# Side-chain replacements in a nanobody modelled against a HigA antidote protein

The target, a HigA-family addiction module antidote protein from Oceanospirillales (possibly one domain of it): MNMEGTIMTIKDHPHPGLILSKFLARRYITVGDLCTQMDIQSSHIENVLHGRRRIGALFAHRLCQAIGGKPQIWMRLQKRYDNAQQNPLP

The starting nanobody: QVQLQESGGGLVQPGGSLRLSCAASGSSYNFGYAGWYRQVPGKERELVATIFRNGGTKFADSARGRFTISRGNAKNTVYLQMNNLKPEDTAVYYCWSLVIDDTVTDTWGQGTQVTVSS

Predicted structure:
């Protein structure tokens, strides 16, 4: 059963903002760029990228309008993170 | 699966112009965040220009003022217009895109040679 040494931890389902942060850094996209392209306050974006705020539907939609892709990908990643925080393996 | 095909490279004299094109495979593919890198033999690839899906652009210092980046009307093509070319612009130019499908991945074209020589 799920003992500490065999259980996939919260780090196996990272906050989707941390995933986004890595992609942005690799491609020279700044918080300022996203603020302009998404019309979302920089503090909101920073909180998401540092894992302090959820990626909600509005954020996901506007992110994909700026960089492409499907909002559902980001929302699925957020749901996985939320579930891991709420329901550790039995 | 997305594939990128560059075209428009070639030999040009200093001061000349070239227009590079990048076409994505697949009739429904739309470029998201995309751009152009270049590589001189023996050096690492360097950023030249990028474009957001909404049209915002960024340029390396070496390209600013001489190059422009744009999308085609169908949004499955990205262009790099290079003006006032210099010998130091000689490189292989690579199209790049962030492909967001069921995953988030980078994709690169095969490259097109640009040679600026008197």
């Amino acid at each position: 059963m799920n003992m500490e040494g065999t259980i996939m931890t919260i780090k196996d389902h990272p906050h989707p903002g941390l995933i986004l942060s890595k992609f942005l850094a690799r491609r020279y996209i700044t918080v300022g760029d996203l603020c302009t392209q998404m019309d979302i306050q920089s503090s909101h974006i920073e909180n998401v990228l540092h894992g302090r705020r959820r990626i909600g539907a509005l954020f996901a939609h506007r992110l994909c309008q700026a960089i492409g892709g499907k909002p559902q990908i980001w929302m699925r990643l957020q749901k996985r993170y939320d579930n891991a925080q709420q329901n550790p393996l039995p | 699966q997305v594939q990128l095909q560059e075209s428009g490279g070639g030999l040009v004299q200093p001061g000349g112009s070239l227009r590079l094109s990048c076409a994505a495979s697949g009739s429904s593919y739309n470029f998201g965040y995309a751009g152009w890198y270049r590589q001189v033999p023996g050096k690492e690839r360097e950023l030249v220009a990028t474009i957001f899906r909404n049209g915002g652009t960024k340029f390396a210092d070496s390209a600013r003022g001489r190059f422009t980046i744009s999308r085609g009307n169908a949004k499955n093509t990205v262009y790099l217009q290079m003006n006032n070319l210099k010998p130091e612009d000689t490189a292989v130019y690579y199209c790049w895109s962030l492909v967001i499908d069921d995953t988030v991945t980078d994709t690169w074209g095969q490259g097109t040679q640009v040679t600026v020589s008197s």

The site was mostly helical. It included the target's hydrophobic F23, I29, I67, I73 and W74, its charged R27 and D33, its polar Q37, and a loop carrying G68 and G69. The nanobody approached with all three of its binding loops, CDR1 to CDR3.

Every verdict on binding came from a computed assessment of a modelled interface, so neither structures nor outcomes were measured. Numbering is sequential along each chain rather than by an antibody scheme, and residues are the nanobody's unless assigned to the target. Each candidate was built from and compared with the parent sequence, the best design up to that point.

## I100L and D106E

In CDR3, I100 lay against the target's I67, G69 and I73, while D106 formed a salt bridge with target R27. With I100L and D106E, predicted affinity rose, and this candidate became the parent sequence.

L100 rested on target I67 and G68, and E106 kept the salt bridge. Both replacements preserved the chemistry while altering shape or reach, and either might have improved the fit.

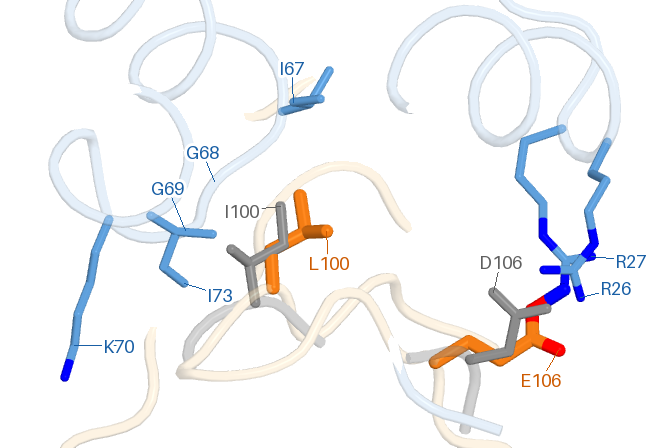
I100L and D106E near target R27, I67, G68, G69 and I73, with old side chains gray, new ones orange and target residues blue. Only one of the repeated predictions is pictured each time, with dashes for its possible hydrogen bonds; only those that persist from model to model count as bonds in the text.

## G32S

G32 in CDR1 only brushed the target's I67 and G68. G32S made predicted binding much weaker and was discarded.

The model could no longer place the nanobody reliably. Such light contacts did not explain the loss, though serine may have changed the loop's preferred shape.

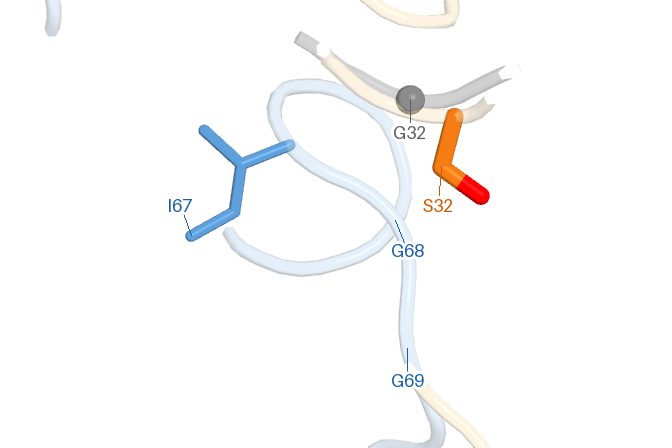
G32S beside target I67, G68 and G69.

## Y33K and T103V

Y33 in CDR1 hydrogen-bonded to the backbone of target R27, leaned on target I29 and I67, and shared a backbone hydrogen bond with the latter. T103 in CDR3 grazed target N2 and I73. The candidate carrying Y33K and T103V was predicted to bind far worse and was dropped.

No dependable arrangement emerged. A positive charge between hydrophobic residues and near an arginine was a plausible cause, although T103V could have contributed.

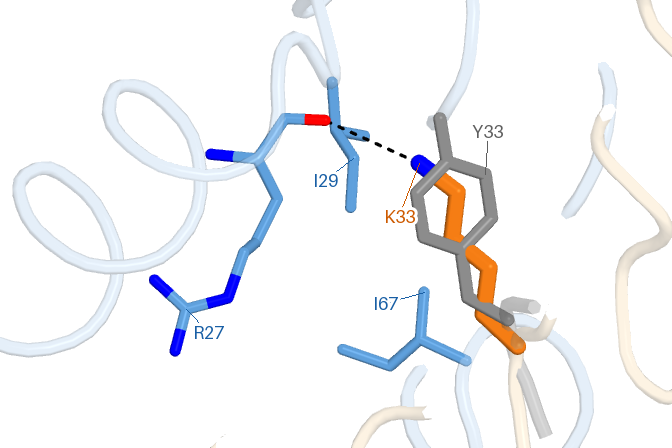
Y33K with target R27, I29 and I67.

## F52Q

F52 in CDR2 spread across the target's I29, D33, Q37 and I67. Predicted affinity fell sharply with F52Q, so phenylalanine stayed.

The complex became uncertain, probably because a flexible, polar amide could not stand in for a broad, flat ring.

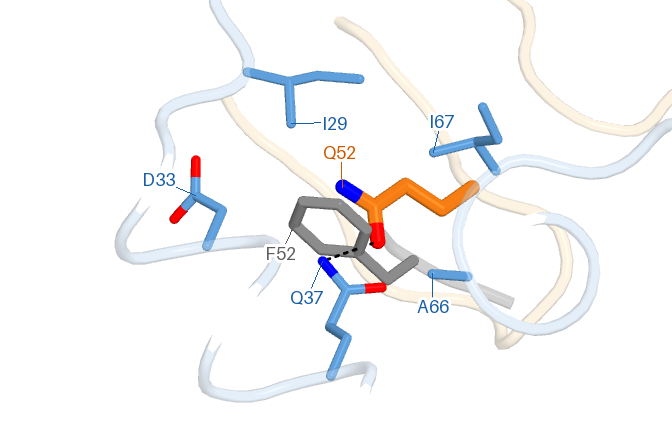
F52Q among target I29, D33, Q37, A66 and I67.

## G32Y, R53K, D102N and T103A

R53 in CDR2 hydrogen-bonded to the backbone at target C64 and A66 and lay along target Q65, A66 and G68. G32, D102 and T103 touched the target only lightly. Together, G32Y, R53K, D102N and T103A had a strongly negative predicted effect, and none was kept.

There was no trustworthy model to inspect. Tyrosine might have crowded the target near I67, but the replacements could not be judged separately.

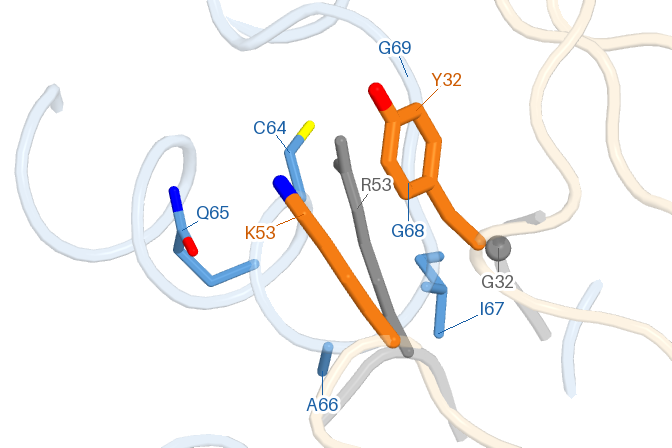
R53K and G32Y along the target stretch from C64 to G69.

## Y33K and N54T

This candidate paired Y33K, at the tyrosine touching target R27, I29 and I67, with N54T, at a CDR2 residue hydrogen-bonded to target Q37. Predicted binding was far weaker, and the parent sequence stood.

Both new residues reproduced the old contacts, and L98 gained target F23. However, R53 slipped off target Q65, and K58 no longer lay against target D33. These shifts hardly accounted for so large a loss; the cost of partly burying lysine's charge may have mattered more.

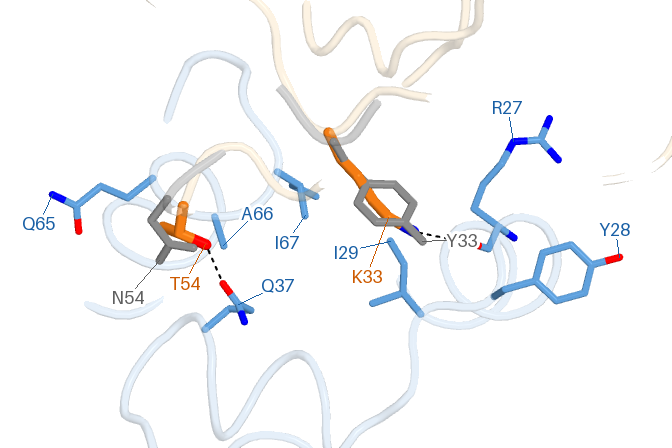
Y33K and N54T near target R27, I29, Q37 and I67.

## L98Q and D102L

In CDR3, L98 skimmed the target's R27 and I67, and D102 its E4 and I73. With L98Q and D102L the nanobody was predicted to bind worse, and both were set aside.

Q98 met target F23, while L102 found no lasting partner. A polar group on a hydrophobic patch and an unused hydrophobic side chain could each have been unfavorable.

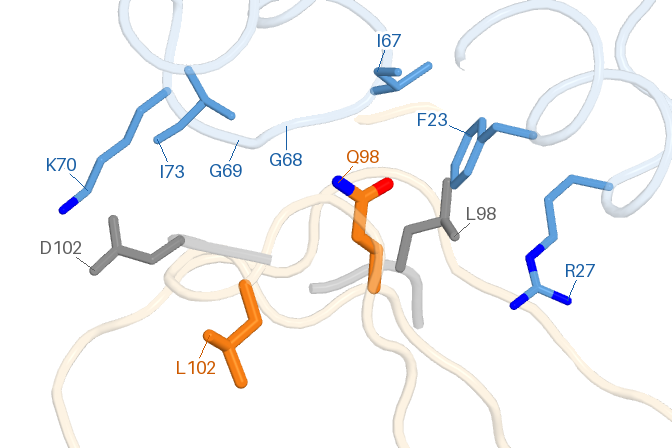
L98Q and D102L near target F23, R27, I67 and I73.

## Y33L and T105S

Y33L replaced the tyrosine that rested on target I29 and I67 and bonded to the backbone of target R27. T105S changed a CDR3 residue with no consistent contact. Predicted affinity rose greatly, giving a new parent sequence.

L33 gave up the bond to target R27 but kept the other contacts, and S105 just reached target F23. Framework Y37 settled against target R27, L98 against F23 and V104 against I19, while F52 lost target D33 and I67. The smaller leucine may have let the surfaces sit closer, though its share was not isolated.

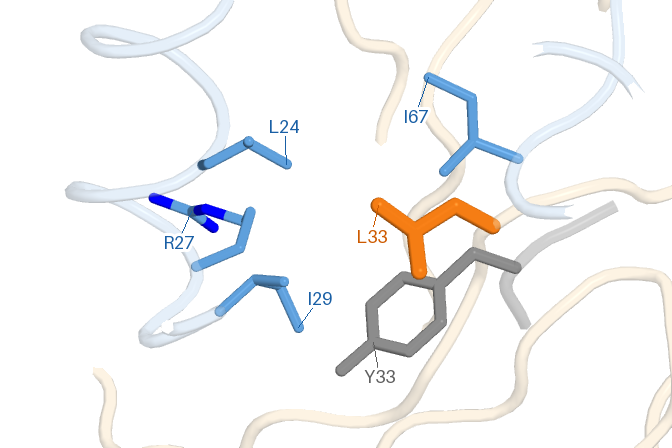
Y33L with target L24, R27, I29 and I67.

## F52Y and D101F

F52 now covered the target's I29, Q37 and A66, and D101 in CDR3 lightly touched its I73. F52Y with D101F left predicted binding about the same, so the parent sequence was retained.

Y52 held target Q37 and A66 but not I29, and F101 remained peripheral. Keeping an aromatic ring at 52 apparently preserved most of what mattered.

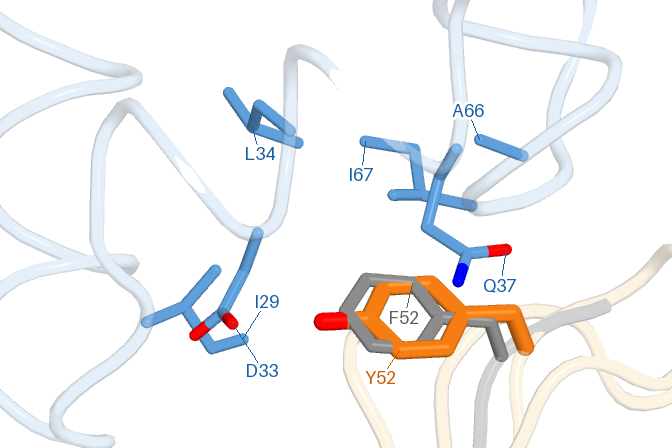
F52Y among target I29, Q37, A66 and I67.

## F52G and L100F

F52G removed the ring over target I29, Q37 and A66. L100F enlarged the residue touching target I67, G68, G69 and W74. The predicted effect was severely negative, and the candidate was rejected.

The nanobody had no well-defined placement. Losing the ring at 52 could have sufficed, which left phenylalanine at 100 hard to judge.

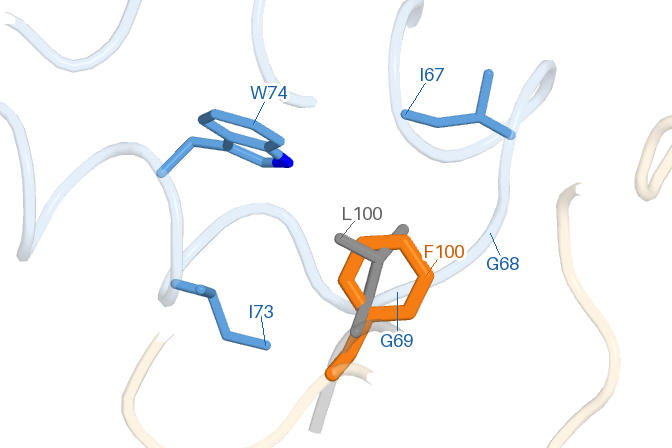
L100F beside target I67, G68, G69, I73 and W74.

## F52L

F52L alone put a branched hydrophobic side chain where the ring had met target I29, Q37 and A66. Predicted affinity dropped steeply, and F52 remained.

L52 lost target A66. L47 and T50 picked up contacts, but Y37 left target R27, L98 left target I67, and K58 lost its hydrogen bond to the backbone of target Y28. Hydrophobicity alone seemed insufficient; the ring's shape probably helped seat the whole interface.

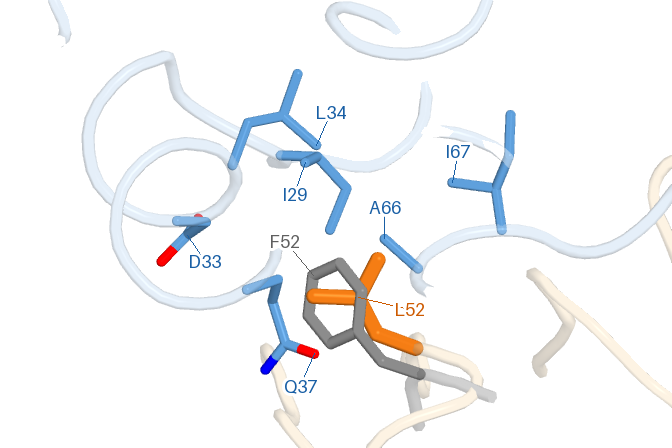
F52L among target I29, Q37, A66 and I67.

## G32P, R53K, D101I and T103G

G32 sat at the edge of target I67 and G68, and R53 engaged target C64, Q65, A66 and G68. D101 brushed target I73, and T103 had no regular partner. Combining G32P, R53K, D101I and T103G gave stronger predicted binding, and all four entered the parent sequence.

K53 lost the bond to target C64, kept its backbone bond to target A66, and lay on target I67 and G68. Y37 gained a hydrogen bond to the backbone of target R27. P32, I101 and G103 made only glancing contact. Proline may have fixed a useful loop shape that serine and tyrosine did not favor, but no single replacement could be credited.

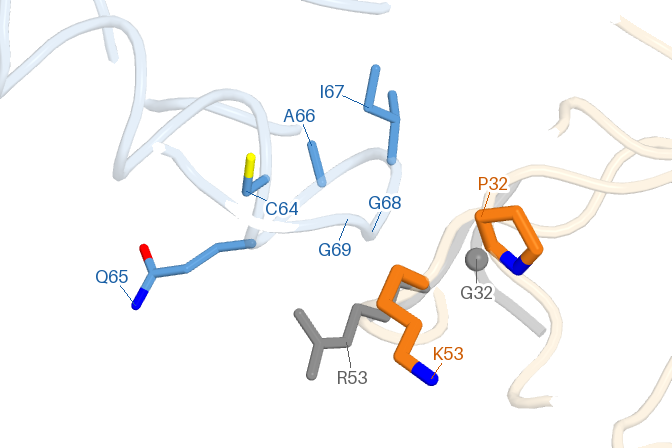
R53K and G32P beside target C64 through G69.

## A34V

A34 in CDR1 made no sustained contact with the target. The A34V candidate was predicted to bind better and was carried forward.

V34 did not engage the target either. Instead, Y37 reached target Y28, T50 reached I29 and F52 regained I67, while L33 left target I29. The larger side chain likely acted within the nanobody, repositioning its neighbors.

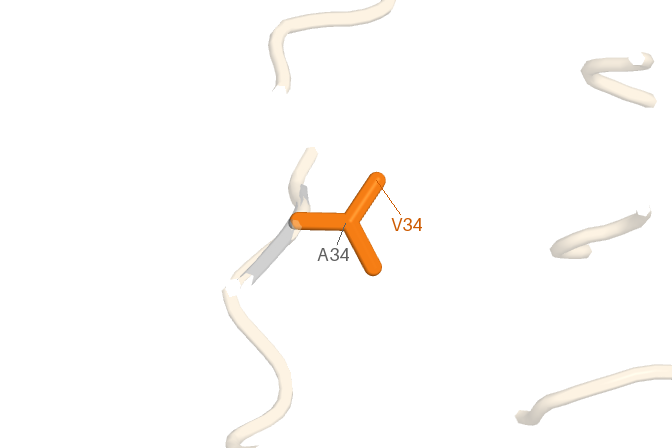
A34V, with no target residue close enough to be drawn.

## L100V and E106K

L100 lay along the target's I67, G68 and G69, and E106 now rested on its F23. After L100V and E106K, predicted binding weakened greatly, and neither was adopted.

Both positions lost steady contact. L33 gained target F23 and I29, but T50, K53 and V104 each lost a partner. Valine was probably too short, and lysine may have been repelled by target R27.

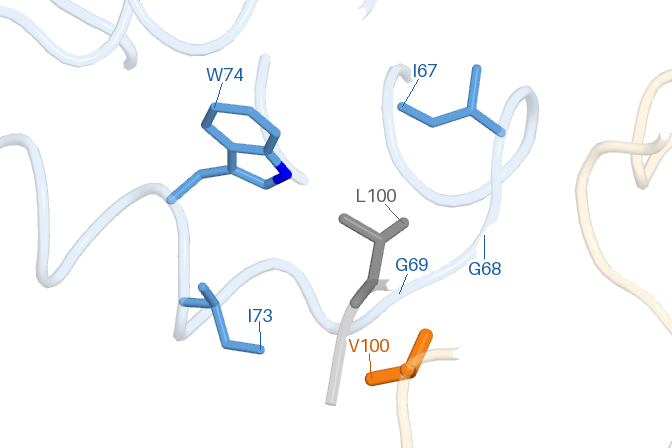
L100V near target I67, G68, G69, I73 and W74.

## L98M and L100R

L98 touched the target's F23 and I67, next to L100 on its I67 to G69 stretch. Predicted affinity fell with L98M and L100R, leaving the parent sequence unchanged.

The nanobody shifted on the target. M98 kept leucine's partners and added target G68, but R100 made no stable contact, and Y37 traded its backbone bond and packing at target R27 for a different hydrogen bond. Arginine's charge on an uncharged surface seemed the likelier cause.

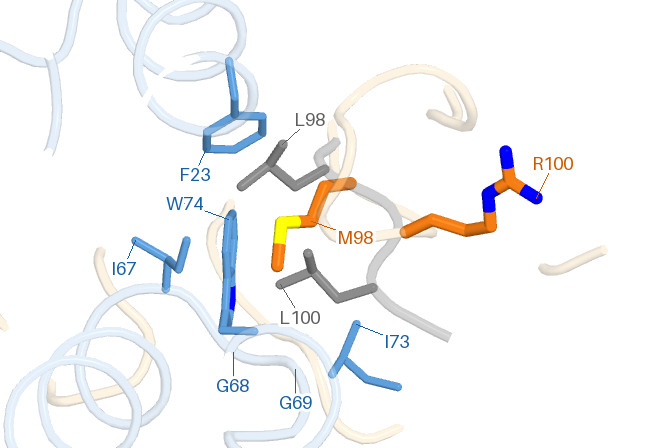
L98M and L100R near target F23, I67, G68 and G69.

## L33I

L33 pressed against target I67 and shared a backbone hydrogen bond with it. L33I made essentially no difference to predicted affinity, and leucine was kept.

I33 preserved both interactions and added target I29. Gains elsewhere, including a restored salt bridge from E106 to target R27, came with losses at T50, F52 and L98. Either branched side chain appeared to suit the position.

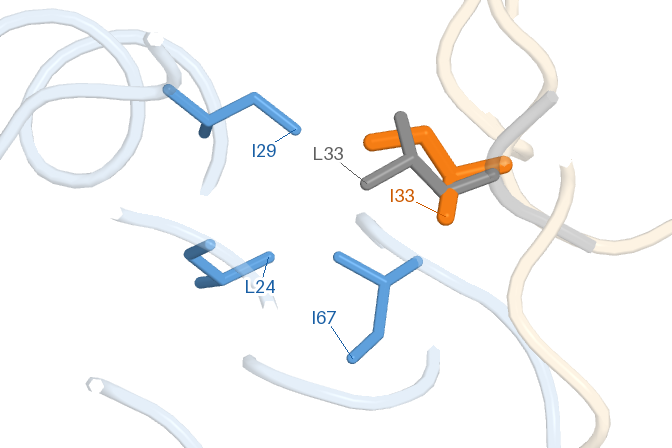
L33I with target L24, I29 and I67.

## The resulting design and the target's preferences

The best design was the A34V candidate, which also carried G32P, Y33L, R53K, I100L, D101I, T103G, T105S and D106E. It had a confidently modelled interface and was predicted to bind far better than the starting nanobody.

Its sequence: QVQLQESGGGLVQPGGSLRLSCAASGSSYNFPLVGWYRQVPGKERELVATIFKNGGTKFADSARGRFTISRGNAKNTVYLQMNNLKPEDTAVYYCWSLVLIDGVSETWGQGTQVTVSS

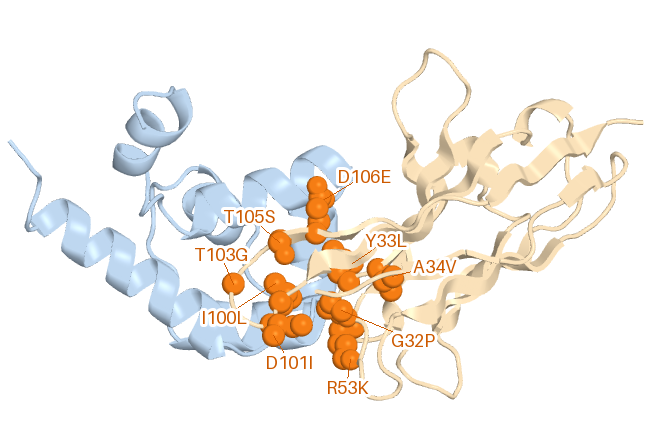
The whole final complex, with the target pale blue, the nanobody pale orange and side chains that differ from the start as orange spheres.

The predictions favored a hydrophobic cluster around target I67: leucine or isoleucine at 33, an aromatic ring at 52, and leucines at 98 and 100. V104 extended this cover to target I19, F23 and W74, while framework Y37, with W96 and W108, lay against target R27. Backbone hydrogen bonds from L33 and K53 to target I67 and A66 accompanied the packing, as did N54's bonds to target Q37 and K58's salt bridge to target D33. Away from close contact, valine was preferred to alanine at 34, and proline at 32 belonged to a favorable combination.

The clearest things to avoid, by these predictions, were serine at 32 and loss of the ring at 52. Lysine at 33 or 106, glutamine at 98, and valine, phenylalanine or arginine at 100 also appeared only in candidates predicted to bind worse, though always alongside another replacement.